Researcher: The most distinctive residue of this site is a phenylalanine on a target helix, with glutamates close by. What surrounds it, and what are we starting from?

Modeller: The target is an SMI1/KNR4 family protein from Pseudomonadota, possibly one domain of it. The binder is a nanobody, numbered sequentially along its chain. Every structure and every verdict on binding here is computed; none comes from an experiment.

Target sequence: MWKSLVEGLGKECRFETQANNSEIAVAEAKLNVVLPDALKACLLESNGIFGEYDLGLVWSIERIISTNIEFRESTEFSELYMPFDSMLFFADAGNGDQFFFPLQSSKVRRNDVFVWSHEDDSRNWVAPSMQKYIEWWVSGKINV

Starting nanobody sequence: EVQLVESGGGLVQAGGSLRLSCVASGITKLADHLAWYRQPPGNERDWVATIMLSGTYYADSVKGRFTVSRDNAKNTLYLQMNSLEPEDTATYYCWDRYRKIWGQGTLVTVSS

In silico complex, binder last:
Amino acid sequence: MWKSLVEGLGKECRFETQANNSEIAVAEAKLNVVLPDALKACLLESNGIFGEYDLGLVWSIERIISTNIEFRESTEFSELYMPFDSMLFFADAGNGDQFFFPLQSSKVRRNDVFVWSHEDDSRNWVAPSMQKYIEWWVSGKINV
Amino acid sequence: EVQLVESGGGLVQAGGSLRLSCVASGITKLADHLAWYRQPPGNERDWVATIMLSGTYYADSVKGRFTVSRDNAKNTLYLQMNSLEPEDTATYYCWDRYRKIWGQGTLVTVSS
């Protein structure tokens, strides 16, 4: 479903070997989070979806783990930005901004996608679901 | 006192390459968020590239041509510039977002 969605949008993207349920369980344990069903289904089809110049439309599970941990643990970022503990980053906007799912009690409780701005720390809604995020980002309806 | 010093600018013909360096002194560790900006003659300072914890990011005008990197052992930020065009002519600055300091700049002139 996810690979065919991206292919149907006519954008040249690179897919990877799919993740497995064991890798997802490791990510959930390391991040202390329950990943949203859409993100899990996408990773089980392709461990990341990458645009031109390695733009992460959806990051690999390894990059999701490392980026979220590094952001949460950076002492320098904690002096620049509000805490990242309520956010699950999963994708690049291409300018340093990052797309995320909001967390409540370590769980994604809504399908909505937001963007974090590295310039001013703003956290703005961009799409009602991961499917719409992909459709709107590829078509240029999301501006960051 | 922390200082950023850019070098590697100069005159180059269109299609050529340059590598810029930004050496940070007075620190033990480069910041997690570093960037290159440029100021074309008579214009405002424009964002070029960023290196931060999540990866590297580029302005649309330089994607595929420029590469930002860092060498933490040398406290140095780099910008590799390939396939240079006359519109790349500018003074290039490095910026440390954490310390909120700029370098002094290095001039790049691309001739046709």

That phenylalanine is target Phe77. Nearby helix residues include Phe71, Leu80, Glu70, Glu76 and Glu79, while loops and strands add Tyr81, Asp92, Gly96, Trp116 and His118. In the starting model, the binder's Asp32, His33, Met52 and Leu53 all pack against Phe77.

Researcher: Trial 1 is a single replacement in CDR1. How does His33Phe look for binding?

Modeller: Promising: binding is predicted to improve by a large margin, so Phe33 joins the working design. His33 packs against target Phe77 and His118, and Phe33 touches the same two. A likely reason is that a nonpolar aromatic ring suits Phe77 better than a polar one. Elsewhere, binder Tyr57 gains a hydrogen bond to target Arg63, while Met52 loses Trp116.

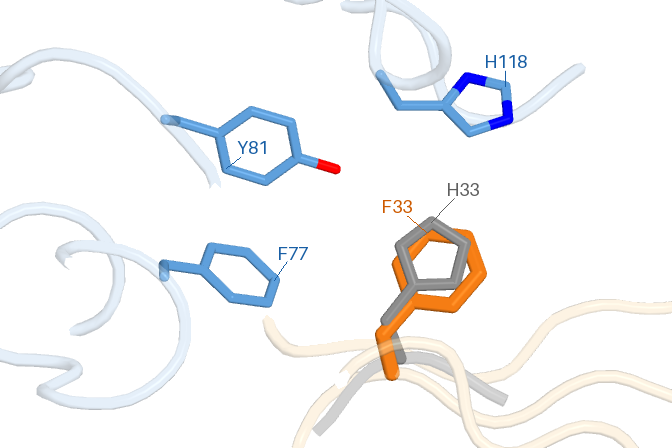
His33Phe on the binder, old side chain gray and new one orange, with target Phe77, Tyr81 and His118 in blue. These views use one predicted model apiece and draw its polar contacts as dashes; a bond that most other predictions lack is treated as absent in the text.

Researcher: Trial 2 combines Ala31Gly in CDR1, Gly55Ser in CDR2 and Tyr98Leu in CDR3. Do they raise, lower or preserve binding to the target?

Modeller: They raise it, by prediction, and all three are carried forward. Tyr98 packs on target Glu76 and Glu79 and hydrogen-bonds to Glu79. Leu98 gives up that bond but adds contact with Leu80, a plausible nonpolar match. Residues 31 and 55 stay at the margin, near Glu76 and Arg63. Binder Ser54 also switches from a backbone hydrogen bond with Arg63 to a side-chain one with Glu70. The gain belongs to the set; no single replacement can claim it.

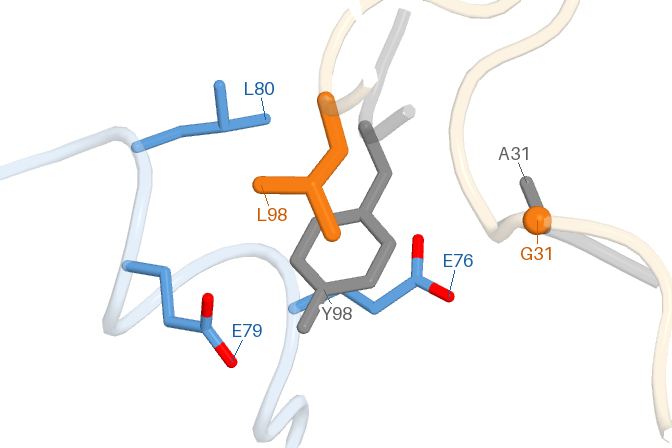
Tyr98Leu and Ala31Gly on the binder, with target Glu76, Glu79 and Leu80.

Researcher: Trial 3 pairs Leu53Lys in CDR2 with Arg97Gln in CDR3. What is that likely to do to binding?

Modeller: Likely diminish it, and severely; the working design stays as it is. Leu53 packs on target Glu70, Phe71 and Phe77. Arg97 packs on Leu80 and Glu119, and its side chain hydrogen-bonds to Tyr81 and to the backbone of His118 and Glu119. The model cannot place the changed pair reliably, so there are no new contacts to read. One possible factor is lysine's charge beside two phenylalanines, but the two replacements cannot be separated.

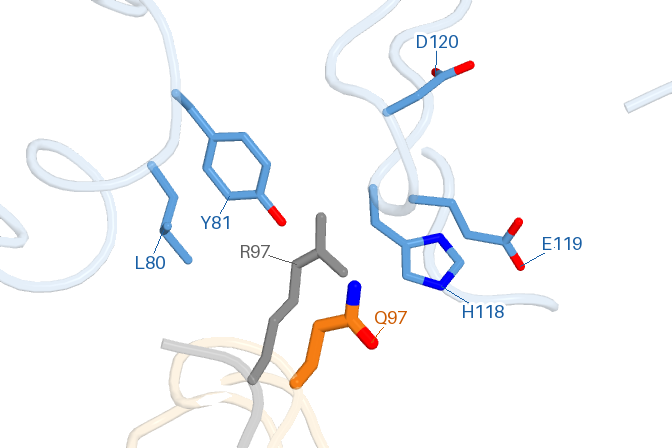
Arg97Gln on the binder, with target Leu80, Tyr81, His118, Glu119 and Asp120.

Researcher: Trial 4 tests CDR2 alone. Would Met52Leu disrupt binding to the target?

Modeller: Yes, binding is predicted to weaken, and Met52 is kept. Met52 packs on target Phe77, Gly96 and Trp116. Leu52 holds Phe77 and picks up Phe71, but loses Gly96 and Trp116. Both side chains are nonpolar, so the shorter reach of leucine is the likelier problem. Binder Arg97 also loses its hydrogen bond to Tyr81.

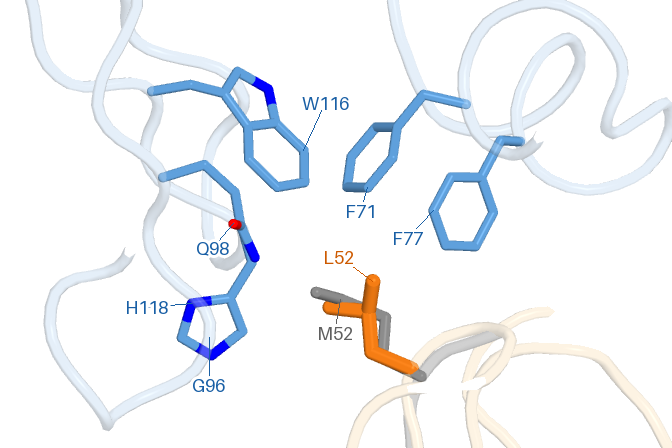
Met52Leu on the binder, with target Phe71, Phe77, Gly96, Gln98, Trp116 and His118.

Researcher: Trial 5 joins Ser54Asn in CDR2 to Arg97Phe in CDR3. How do they look for binding?

Modeller: Poor; binding is predicted to deteriorate sharply, and neither is kept. Asn54 preserves the hydrogen bond to target Glu70 and adds packing there. Phe97 is left only near Leu80, without Arg97's hydrogen bonds to Tyr81 and to the backbone of His118 and Glu119. Phenylalanine has no polar group to replace them, which may explain much of the loss, though the pair was tested together. Binder Asp32 also loses its hydrogen bond to Ser74.

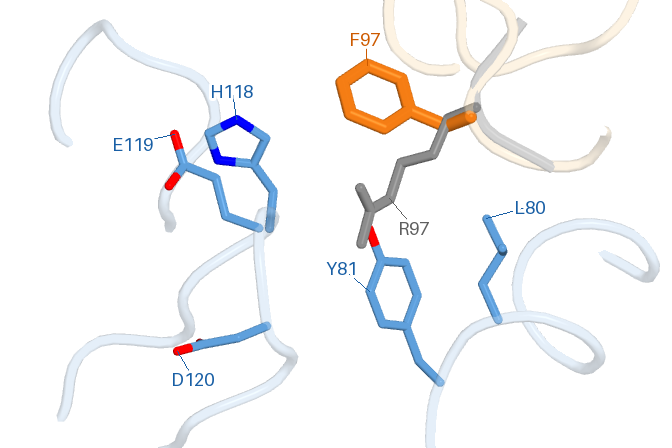
Arg97Phe on the binder, with target Leu80, Tyr81, His118, Glu119 and Asp120.

Researcher: Trial 6 has Gly31Pro and Phe33Leu in CDR1, plus Leu53Met in CDR2. Do they raise, lower or preserve binding?

Modeller: They lower it, by prediction, so all three are dropped. Phe33 packs on target Phe77 and His118; Leu33 makes only marginal contact around Phe77, Leu80 and Tyr81, perhaps because it is smaller and lacks the ring. Met53 keeps Glu70 and Phe77 but exchanges Phe71 for Ser74. Pro31 remains on the fringe near Glu76. The blame cannot be divided among them.

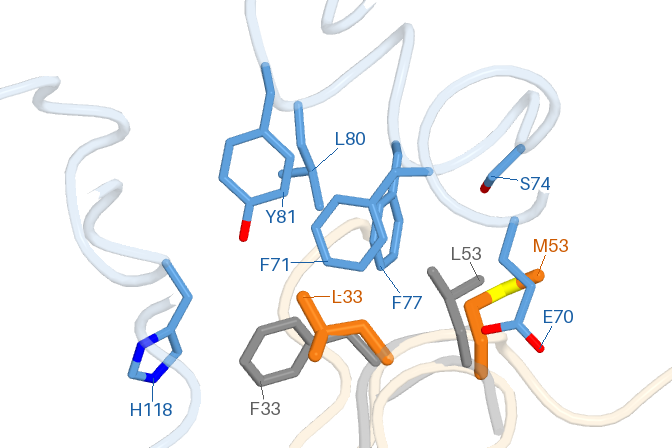
Leu53Met and Phe33Leu on the binder, with target Glu70, Phe71, Ser74, Phe77, Leu80, Tyr81 and His118.

Researcher: Trial 7 brings Gly31Pro back, now with Arg97Lys in CDR3. What is this likely to do to binding?

Modeller: Likely enhance it, and both enter the working design. Lys97 packs on target Leu80 and Tyr81 and hydrogen-bonds to the backbone of Glu119, though it loses Arg97's bonds to Tyr81 and the His118 backbone. Keeping a positive charge near Glu119 probably helps it stand in for arginine. Binder Met52 gains His118, Leu53 gains Ser74, and Ser54 adds a backbone hydrogen bond to Glu70. Pro31 still contacts little, and the pair shares the credit.

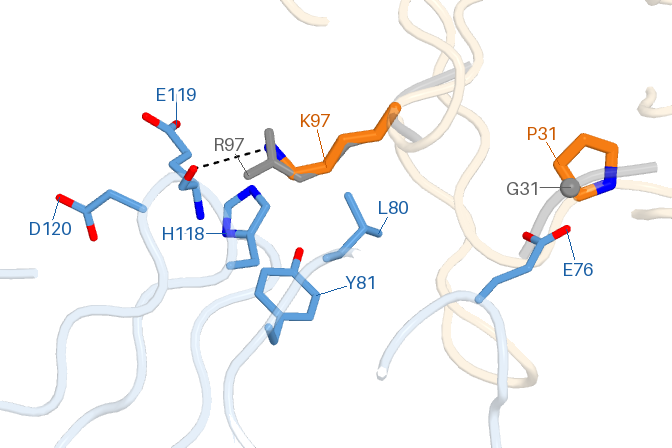
Arg97Lys and Gly31Pro on the binder, with target Glu76, Leu80, Tyr81, His118, Glu119 and Asp120.

Researcher: Trial 8 is at the edge of CDR2. Would Tyr58Asp disrupt binding to the target?

Modeller: No, binding looks undisturbed in the predictions, and the working design keeps Tyr58. Either side chain comes only marginally near target Gly94, which probably explains the indifference. Binder Lys63 gains a hydrogen bond to the Gly94 backbone, while Leu53 loses Ser74.

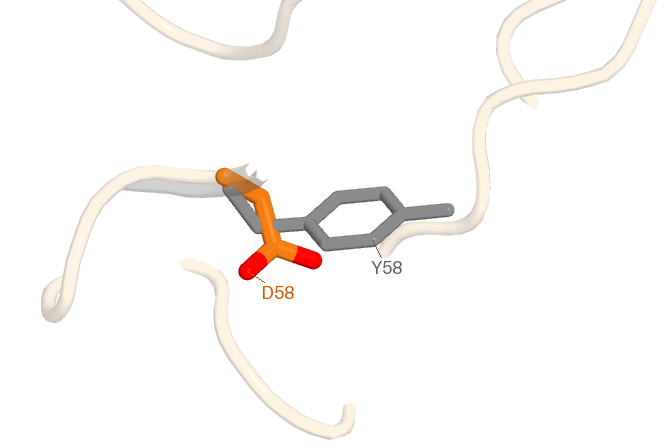
Tyr58Asp on the binder, with no target residue close enough to be drawn.

Researcher: Trial 9 takes Pro31Thr and Asp32Arg in CDR1 with Ser55Pro in CDR2. How do they look for binding?

Modeller: Poor; binding is predicted to collapse, and none is kept. Asp32 hydrogen-bonds to target Ser74, makes a backbone hydrogen bond to Glu76 and packs on Glu76 and Phe77. Residues 31 and 55 have only fringe contacts. The changed residues have no dependable placement. Arginine's charge should suit Glu76 better than aspartate's, so simple charge matching does not explain the result.

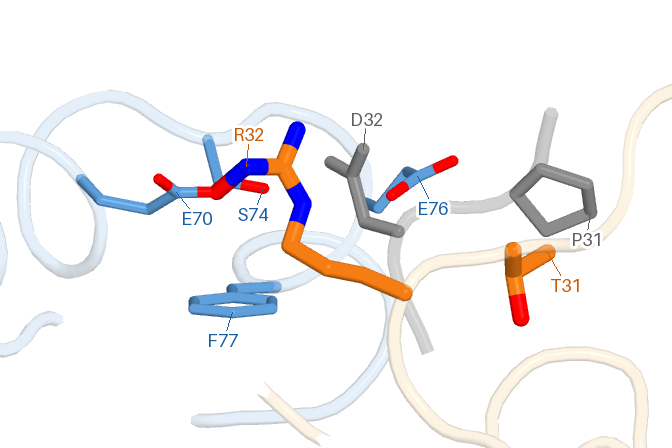
Asp32Arg and Pro31Thr on the binder, with target Glu70, Ser74, Glu76 and Phe77.

Researcher: Trial 10 changes CDR2 alone. Does Tyr57Glu raise, lower or preserve binding?

Modeller: It lowers it, by prediction, and Tyr57 stays. Tyr57 hydrogen-bonds to target Arg63 and Gln98 and packs on Asp92, Gly94, Asn95 and Gly96. Glu57 keeps the last three but loses both hydrogen bonds. It also sets a negative charge near Asp92, and that repulsion is a likely cost.

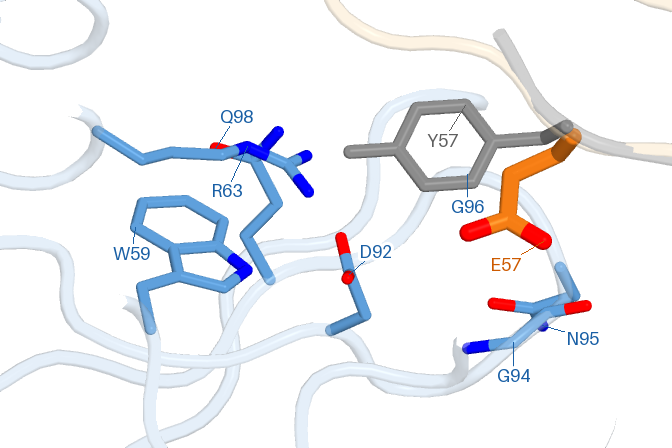
Tyr57Glu on the binder, with target Trp59, Arg63, Asp92, Gly94, Asn95, Gly96 and Gln98.

Researcher: Trial 11 combines Leu53Glu and Ser54Leu in CDR2 with Leu98Phe in CDR3. What is that likely to do to binding?

Modeller: Likely diminish it, by a wide margin; all three are rejected. Leu53 packs on target Glu70, Phe71, Ser74 and Phe77, Ser54 hydrogen-bonds to Glu70, and Leu98 packs on Glu76, Glu79 and Leu80. The replacements cannot be positioned with confidence. Glu53 would bring a negative charge towards Glu70, a plausible contributor, but the three were never separated.

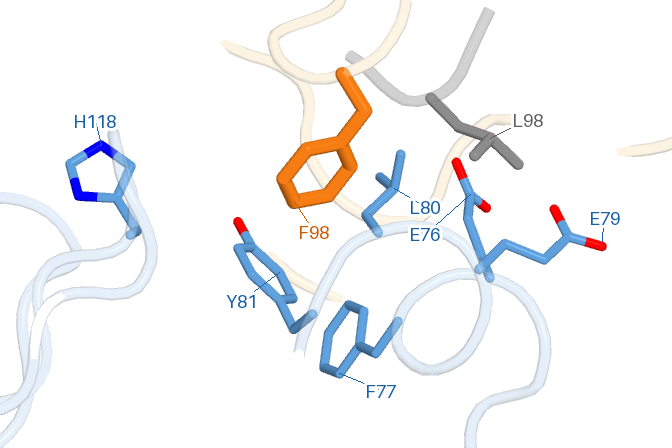
Leu98Phe on the binder, with target Glu76, Phe77, Glu79, Leu80, Tyr81 and His118.

Researcher: Trial 12 has Phe33Glu in CDR1, with Leu53Trp and Tyr58Asn in CDR2. Would they disrupt binding?

Modeller: Yes, binding is predicted to weaken, and the working design stands. Glu33 still packs on target Phe77 and gains a hydrogen bond to Tyr81, but loses His118. Trp53 keeps Glu70, Phe71 and Phe77 without Ser74, and Asn58 stays peripheral. Binder Lys29 gains a salt bridge with Glu76, yet Ser54 loses both hydrogen bonds to Glu70. A charged group in place of the ring on Phe77 may hurt, but the set is judged whole.

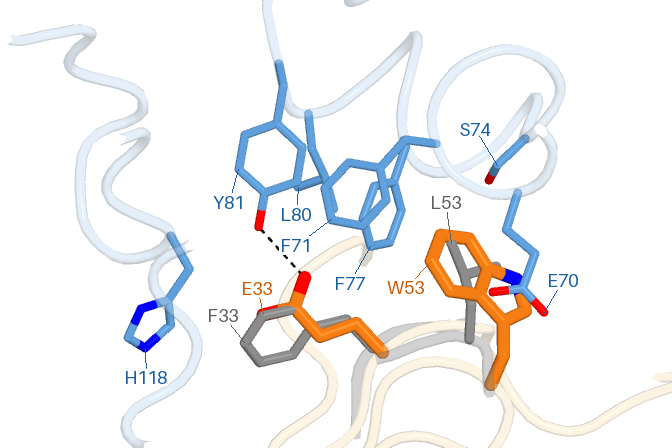
Leu53Trp and Phe33Glu on the binder, with target Glu70, Phe71, Ser74, Phe77, Leu80, Tyr81 and His118.

Researcher: Trial 13 takes Phe33Leu in CDR1 with Ser55Glu and Tyr57Thr in CDR2. How do they look for binding?

Modeller: Poor; binding is predicted to fall steeply, and none is adopted. Leu33 again makes only marginal contact. Glu55 forms a salt bridge with target Arg63 but sits near like-charged Asp92. Thr57 packs only on Gly94 and Asn95, losing Tyr57's hydrogen bonds to Arg63 and Gln98, perhaps because it is too small to reach as far. The new salt bridge evidently does not compensate, though individual costs remain unknown.

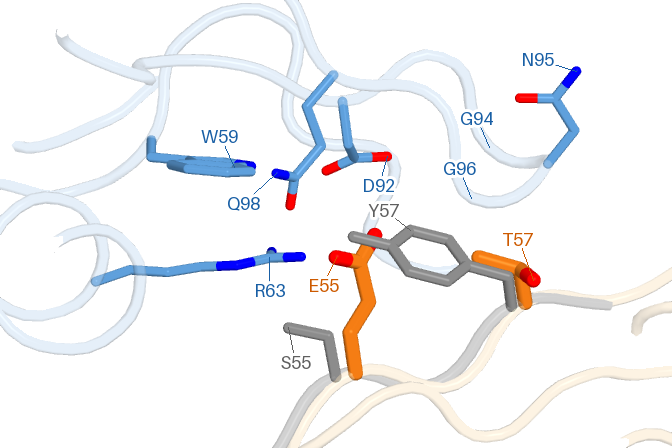
Tyr57Thr and Ser55Glu on the binder, with target Trp59, Arg63, Asp92, Gly94, Asn95, Gly96 and Gln98.

Researcher: Trial 14 is one replacement in CDR2. Does Leu53Ile raise, lower or preserve binding?

Modeller: It preserves it, by prediction, and Leu53 remains. Ile53 holds target Glu70 and Phe77 but loses Phe71 and Ser74, and binder Ser54 loses its backbone hydrogen bond to Glu70. The contacts alone would suggest a cost; similar size and nonpolar character may be what keeps the balance.

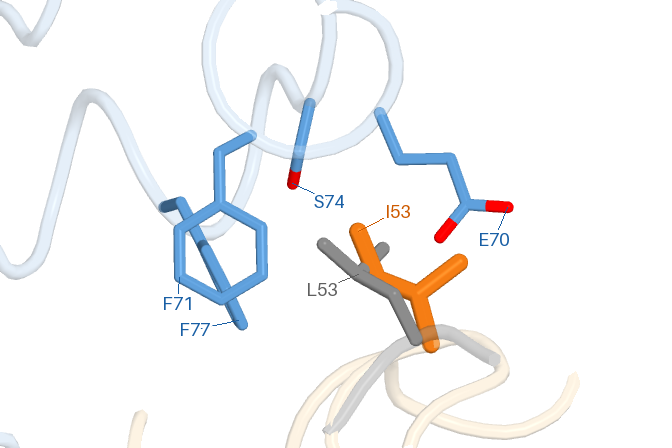
Leu53Ile on the binder, with target Glu70, Phe71, Ser74 and Phe77.

Researcher: Trial 15 combines Asp32Arg and Phe33Tyr in CDR1 with Met52Phe in CDR2. What is that likely to do to binding?

Modeller: Likely diminish it, and heavily; none is kept. The residues replaced all pack on target Phe77, with Asp32 also bonded to Ser74 and Glu76, and Met52 also touching Gly96, Trp116 and His118. The new side chains have no trustworthy position, so the contacts cannot show which one does the damage.

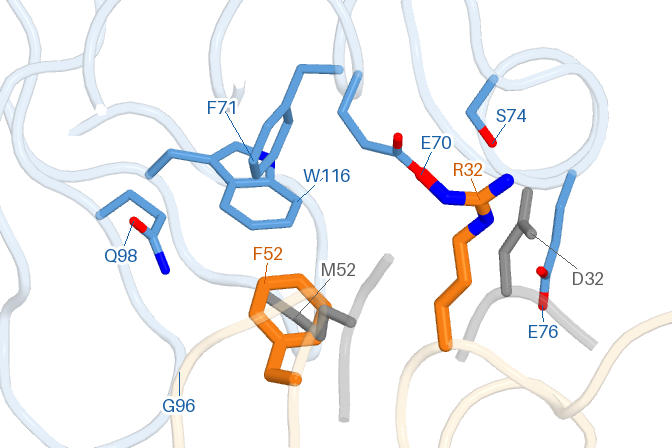
Met52Phe and Asp32Arg on the binder, with target Glu70, Phe71, Ser74, Glu76, Gly96, Gln98 and Trp116.

Researcher: That completes the series. Which design is best overall?

Modeller: The one reached in trial 7, predicted to bind far better than the start. It carries Ala31Pro, His33Phe, Gly55Ser, Arg97Lys and Tyr98Leu.

Best design sequence: EVQLVESGGGLVQAGGSLRLSCVASGITKLPDFLAWYRQPPGNERDWVATIMLSSTYYADSVKGRFTVSRDNAKNTLYLQMNSLEPEDTATYYCWDKLRKIWGQGTLVTVSS

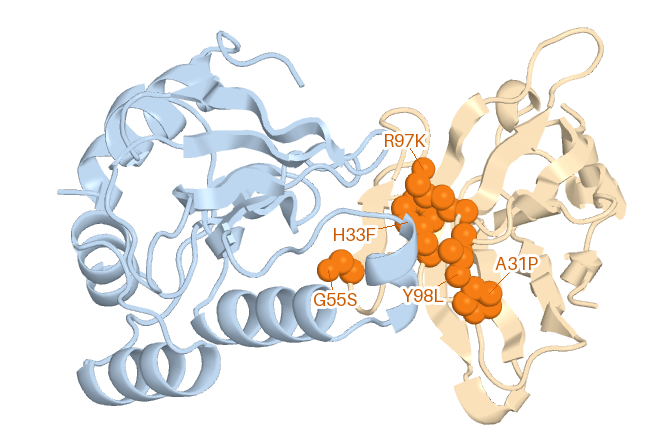
The whole final complex, target pale blue and binder pale orange, with the side chains that differ from the start as orange spheres.

Researcher: So what does this target want from a binder?

Modeller: The predictions favor a nonpolar centre on target Phe77, ringed by polar contacts. Position 33 favors phenylalanine; sets carrying leucine, glutamate or tyrosine there all lose. Position 52 favors methionine, with leucine worse on its own. Position 53 accepts leucine or isoleucine, while sets with lysine or glutamate fare very badly.

Around that centre, position 57 wants tyrosine, which combines packing with hydrogen bonds to Arg63 and Gln98; avoid a negative charge there, near Asp92. Position 97 appears to want a positive side chain near Glu119, and 98 a leucine against Leu80, though both lessons come from combined replacements. Keeping Asp32 and Ser54 is the cautious choice, since every set that changes either one loses, but neither was tested alone. Position 58 tolerates aspartate, and the roles of 31 and 55 remain unresolved.